The starting design was a 94-residue helical minibinder that lay against its target, a DNA-binding helix-turn-helix protein from Mobiluncus curtisii.

Target sequence: MDMEIVETPVDTPEKFGQLIRMRRVIFDYTQENLAEKAGVSRMAIKRLEAGNPNVRLDTALKAAQAVGVPLPTILEGNPK

Starting design: SREELERLRRIGERFVDEIERAGGEPAEEYERLKRQFDERLRRLRSINAKVELLENFAIVVVERAPELVKDESEEERWDVVLGLAAIFKKELMQ

The predicted pose of the binder on its target:
């Protein structure tokens, strides 16, 4: 009866980027709002959400914290 | 931009309209999933848990309505998922 939790292990840059984008949409943030909250540039957020594999780890962590993604999710999927 | 958020909301609304217009098993499955979402949402106490539930609900609906997103790119499927999140996020405040 329970709705199955989608196991979306954040195991690729693309999946991680989409998780961040989805939370940003849920919170009604523009990319600029998220960038300001995370302390990074808007272009960094754009690249992160697009799944760019070269995004810096600290950018990914700051964005994830800004939208409440827990640290185990970040560590499982975000490449160094 | 606000335009992106409005576009996504319209995508989500159109997708739900298409499920309901299709009727039959897809519409019944969507209604079952929506009832489960609503019931579980009422029982959750934290915004983070409610957000996780909404994320799961949006993904599951798109996975179980494949004929409506058949032959769409991965990006287009994600736009539908995001659209559903955009239209149902207001329920997190209840």
């Amino acid at each position: 009866m329970d709705m199955e939790i989608v196991e979306t292990p954040v195991d690729t840059p693309e999946k991680f980027g989409q998780l961040i984008r989805m939370r940003r949409v849920i919170f009604d943030y523009t990319q600029e709002n998220l960038a300001e909250k995370a302390g990074v540039s808007r272009m960094a957020i754009k690249r992160l959400e697009a799944g760019n594999p070269n995004v810096r780890l600290d950018t990914a962590l700051k964005a994830a914290q800004a939208v409440g993604v827990p640290l185990p999710t970040i560590l499982e999927g975000n490449p160094k | 931009s606000r335009e992106e958020l409005e576009r996504l909301r319209r995508i989500g609304e159109r997708f739900v309209d298409e499920i309901e217009r299709a009727g039959g098993e897809p519409a019944e499955e969507y209604e079952r999933l929506k009832r489960q979402f609503d019931e579980r949402l009422r029982r959750l106490r934290s915004i983070n848990a409610k957000v996780e539930l909404l994320e799961n609900f949006a993904i599951v609906v798109v996975e179980r309505a494949p004929e409506l997103v058949k032959d769409e790119s991965e990006e287009e499927r994600w736009d539908v998922v995001l659209g559903l999140a955009a239209i149902f996020k207001k329920e997190l405040m209840q």

The binder's Val51, Leu54, Trp78, Leu82 and Ala85, on helices 3 and 4, gathered around a target helix bearing hydrophobic Met22, Val25, Ile26 and Phe27, while Leu5 reached in from helix 1. Salt bridges to the target's Arg21, Arg23, Arg24 and Asp28 bordered this patch. Every structure here, and every gain, loss or tie, was estimated by computation rather than measured.

Each variant carried replacements in the baseline, the best binder so far. The first, E39R, changed a helix 2 glutamate with no stable target contact. It ranked higher and became the baseline. Arg39 found no steady partner either, but the binder's Gln36 and Leu53 engaged target Ile5, and binder Glu52 paired with target Arg23, suggesting an indirect effect.

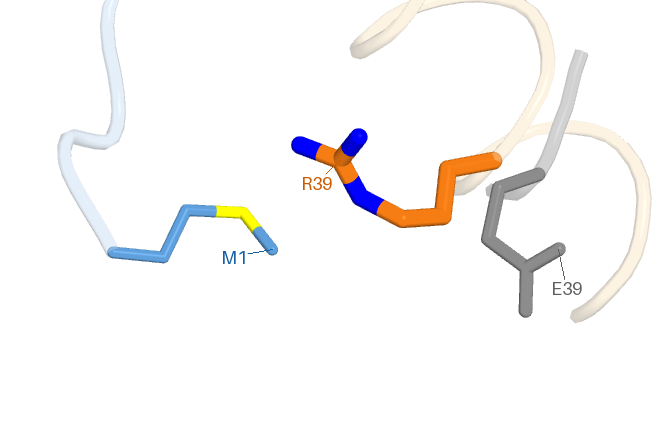
E39R is shown near target Met1, with the old side chain gray, the new one orange and target residues blue. The close-ups each come from a single predicted structure, whose polar contacts are dashed; a bond that most other predictions lack is treated as absent in the text.

L8Y replaced a helix 1 leucine that grazed the target's Arg21 and Val25. The predicted loss was large. The binder could not be placed reliably, perhaps because the bigger ring was hard to accommodate in the interface as it then stood.

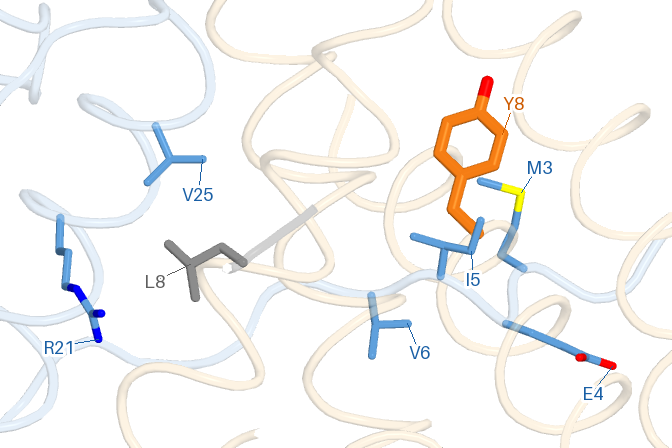
L8Y is overlaid on the baseline's pose, with target residues including Arg21 and Val25.

E91D shortened a helix 4 glutamate that had no regular partner on the target. Predicted binding was essentially unchanged. Asp91 kept the charge and likewise stayed out of the interface.

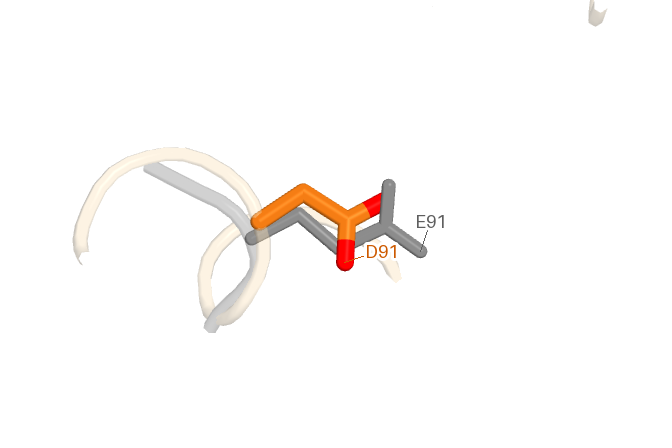
E91D is shown with no target residue close enough to draw.

L5M exchanged the helix 1 leucine resting on target Val25. The variant tied with the baseline and, like all ties, was not kept. Methionine covered the same valine, apparently an adequate substitute, although binder Arg2 lost its bonds to target Asp28.

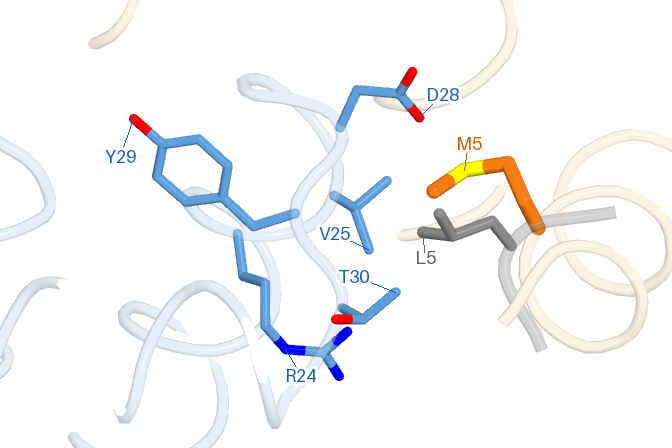
L5M is shown with target Val25, Asp28 and their neighbours.

Q36R altered a helix 2 glutamine that lay against the target's Glu4 and Ile5 and hydrogen-bonded to their backbone. It ranked far lower, and no dependable pose emerged. The longer, charged arginine may have been unable to reproduce the amide's backbone bonds.

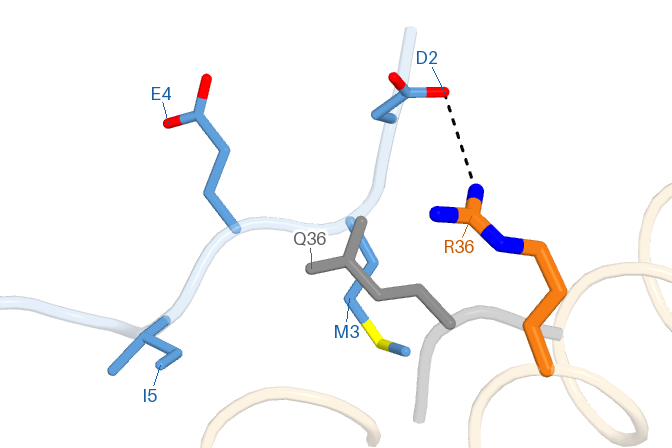
Q36R is shown beside target Asp2 through Ile5.

L8Y returned alongside E55I and A85L. Binder Leu8 skimmed target Arg21 and Val25; Glu55, on helix 3, touched target Met22 and formed a salt bridge with Arg23; and Ala85, on helix 4, met target Met22 and Ile26. Predicted affinity was higher, and all three were carried forward. Tyr8 settled on target Val25, while Ile55 and Leu85 both pressed against target Met22 and Ile26. Target Arg23 gained a hydrogen bond from binder Asn48. Fuller hydrophobic coverage plausibly helped, though no single replacement can be credited. The tyrosine's effect evidently depended on its context.

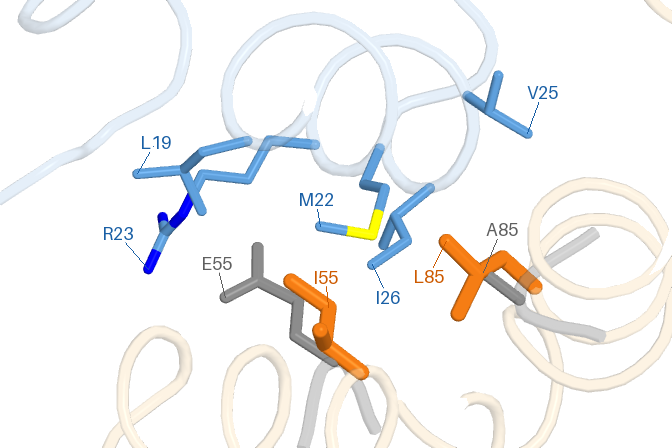
E55I and A85L are shown with target residues including Met22, Arg23 and Ile26.

Y8F, R40E and L92A changed the tyrosine on target Val25, a helix 2 arginine brushing target Met3 and Ile5, and a helix 4 leucine just reaching target Ile26. The ranking hardly moved. Phe8 still covered the valine, suggesting that the hydroxyl was dispensable. Glu40 and Ala92 made no lasting contacts, while binder Met93 gained target Ile26 and Phe27.

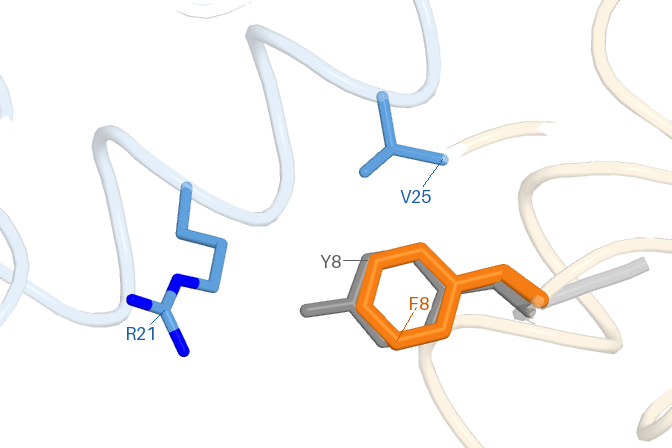
Y8F is shown with target Arg21 and Val25.

R2V, Y8E and R40K came together. On helix 1, Arg2 bonded to target Asp28 and leaned on Thr30, and Tyr8 covered target Val25; binder Arg40 lightly touched target Met3 and Ile5. Predicted binding was much weaker. Val2 and Lys40 made only glancing contacts, and although Glu8 formed a salt bridge with target Arg21, binder positions 5, 8 and 82 all lost their packing on target Val25. The new charge pair probably could not make up for the lost packing and bonds.

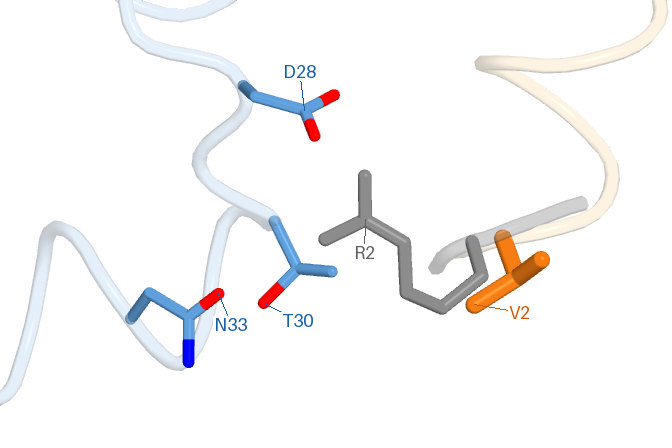
R2V is shown with target Asp28, Thr30 and Asn33.

E63K reversed the charge of a helix 3 glutamate that lacked steady target contact. It brought a predicted gain and joined the baseline. Lys63 only brushed the target's Glu4 and Val6, but binder Asn56 now hydrogen-bonded to that valine's backbone, and binder Ile59 packed against it. A positive charge may have suited the target's acidic N-terminal stretch and let it lie closer.

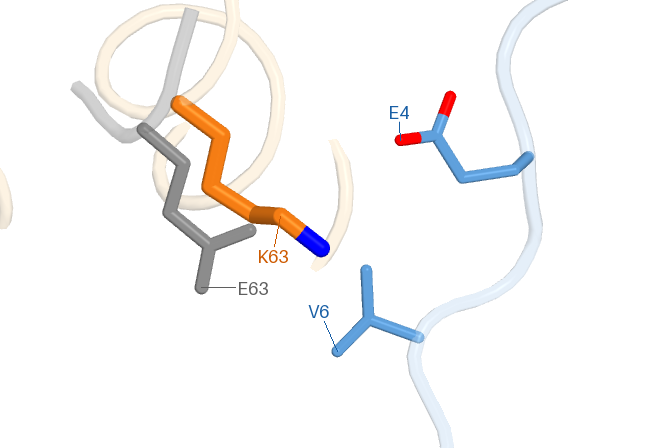
E63K is shown with target Glu4 and Val6.

I59K, E75D and W78Q replaced the isoleucine on target Val6, a helix 4 glutamate without stable contact, and the tryptophan on target Gln18 and Met22. Predicted affinity stayed about level. Lys59 retained target Val6, reached Met22 and hydrogen-bonded to Thr8. Binder Gln78 kept only target Gln18, and Asp75 remained unengaged. These shifts may have been minor or may have cancelled out.

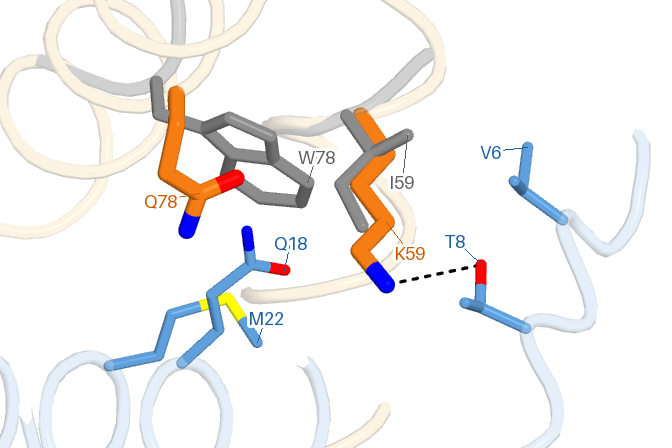
I59K and W78Q are shown with target Val6, Thr8, Gln18 and Met22.

Q36F, K63R and L85W altered the glutamine now bonded to the backbone of target Met1 and Met3, the lysine near target Glu4 and Val6, and the leucine on target Met22 and Ile26. A large predicted loss followed, with no trustworthy placement. Phenylalanine cannot make glutamine's side-chain hydrogen bonds, and tryptophan may have crowded the patch, but neither effect was isolated.

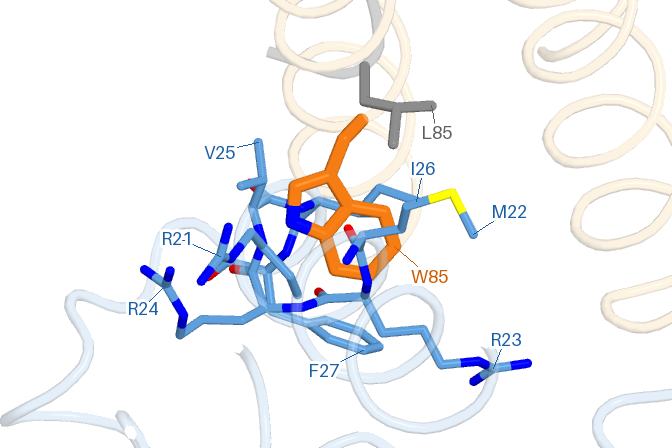
L85W is overlaid on the baseline's pose, beside target Arg21 through Phe27.

L5D, I59L and R64Q changed the leucine on target Val25 and Thr30, the isoleucine on target Val6, and a helix 3 arginine that paired with target Glu4 and bonded to the backbone of Met1 and Asp2. This variant ranked lower. Asp5 sat near target Asp28, while Leu59 and Gln64 held no steady contacts. Charge repulsion and a looser hold on the target's N-terminus could both have contributed.

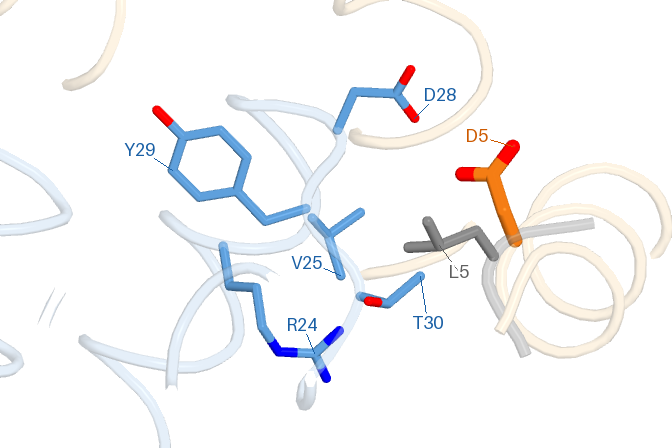
L5D is shown with target residues including Val25, Asp28 and Thr30.

W78Q, by itself, removed the ring lying on target Gln18 and Met22. There was no appreciable predicted gain or loss. Gln78 scarcely reached target Gln18, which suggests that the tryptophan's packing had contributed little.

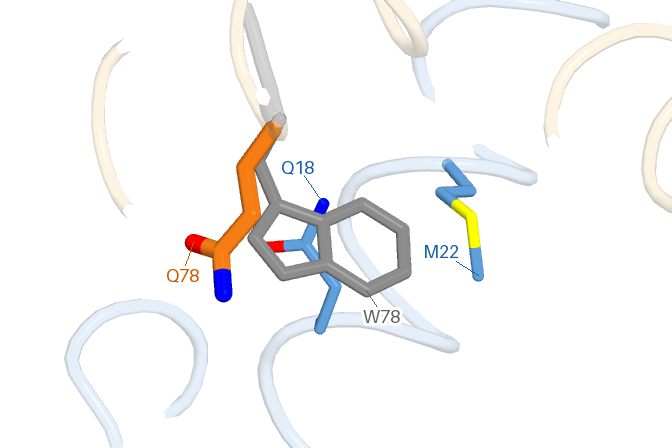
W78Q is shown with target Gln18 and Met22.

E20R reversed a helix 1 charge with no consistent target partner. It ranked alongside the baseline, and Arg20 stayed unengaged. Binder Arg64 let go of target Met1, as in both W78Q variants, so that contact appeared expendable.

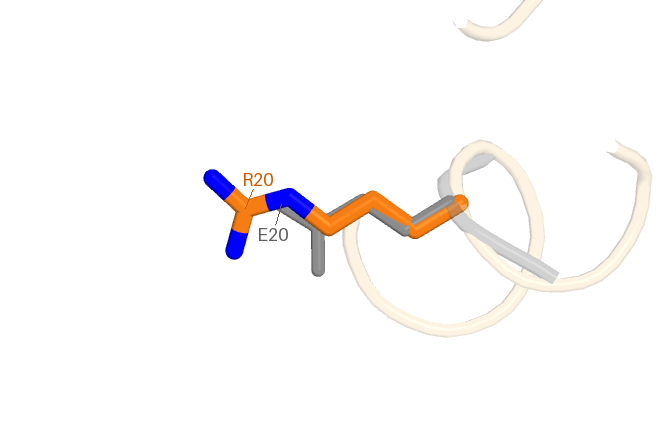
E20R is shown with no target residue within drawing range.

K89S shortened a helix 4 lysine that touched the target at Ile26, hydrogen-bonded to its Val25 backbone and formed a salt bridge with its Asp28. Predicted binding remained comparable. Ser89 kept only the packing on target Ile26. Polar bonds at an interface's edge compete with water, which may explain why losing them cost so little.

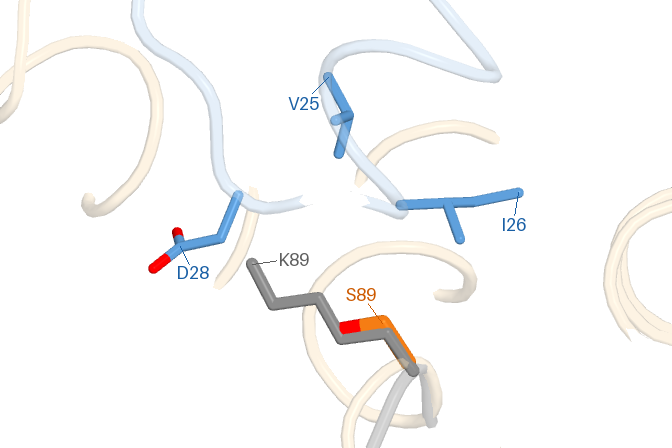
K89S is shown with target Val25, Ile26 and Asp28.

R2Y, R40F and L85T replaced the arginine paired with target Asp28, the arginine now against target Met3, and the leucine on target Met22 and Ile26. Predicted affinity was far lower, and the pose was too uncertain to assign contacts. A small, polar threonine may have suited the hydrophobic patch poorly, though removing two positive charges near acidic target residues could also have mattered.

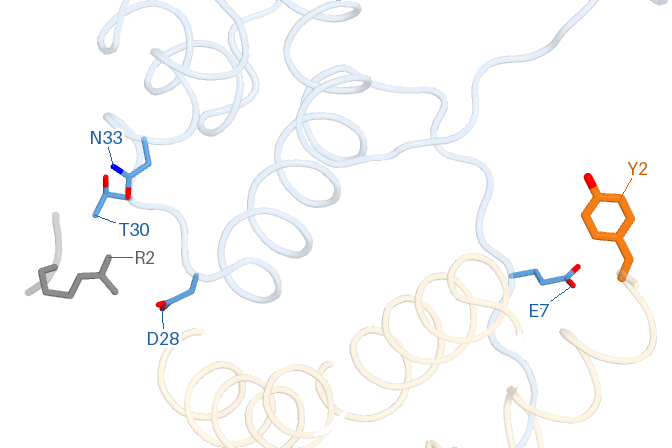
R2Y is overlaid on the baseline's pose, with target Glu7, Asp28, Thr30 and Asn33.

The best design overall carried L8Y, E39R, E55I, E63K and A85L. It ranked far higher than the start, with a confidently predicted interface.

Final design: SREELERYRRIGERFVDEIERAGGEPAEEYERLKRQFDRRLRRLRSINAKVELLINFAIVVVKRAPELVKDESEEERWDVVLGLLAIFKKELMQ

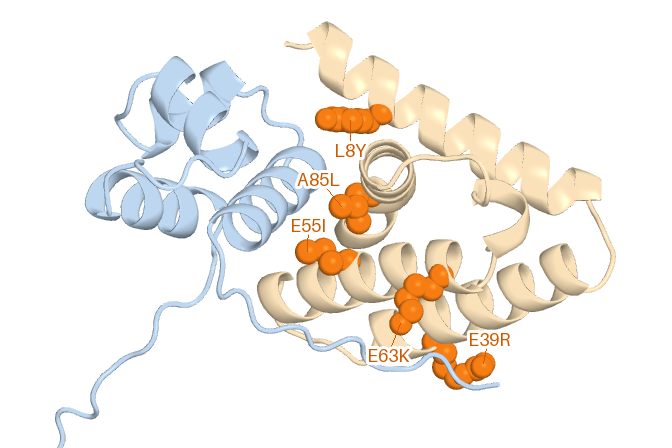
The final complex is shown with the target pale blue, the binder pale orange and side chains that differ from the start as orange spheres.

The predictions favored hydrophobic coverage of the target's Met22, Val25 and Ile26. The binder supplied it through aliphatic side chains at 51, 54, 55, 82 and 85, leucine or methionine at 5, and an aromatic ring at 8, which was accommodated only in the company of Ile55 and Leu85. They also favored holding the target's acidic N-terminal stretch, with backbone hydrogen bonds from binder Gln36, Asn56 and Arg64, and they preferred positive residues to glutamate at binder positions 39 and 63. Positions 20, 78, 89 and 91 tolerated the replacements tried.

The predictions argued against arginine at binder position 36 and against introducing Tyr8 alone. Less certainly, because the replacements came in groups, they disfavored acidic residues at 5 or 8, tryptophan or threonine at 85, phenylalanine at 36, and giving up the binder's Arg2 or Arg64.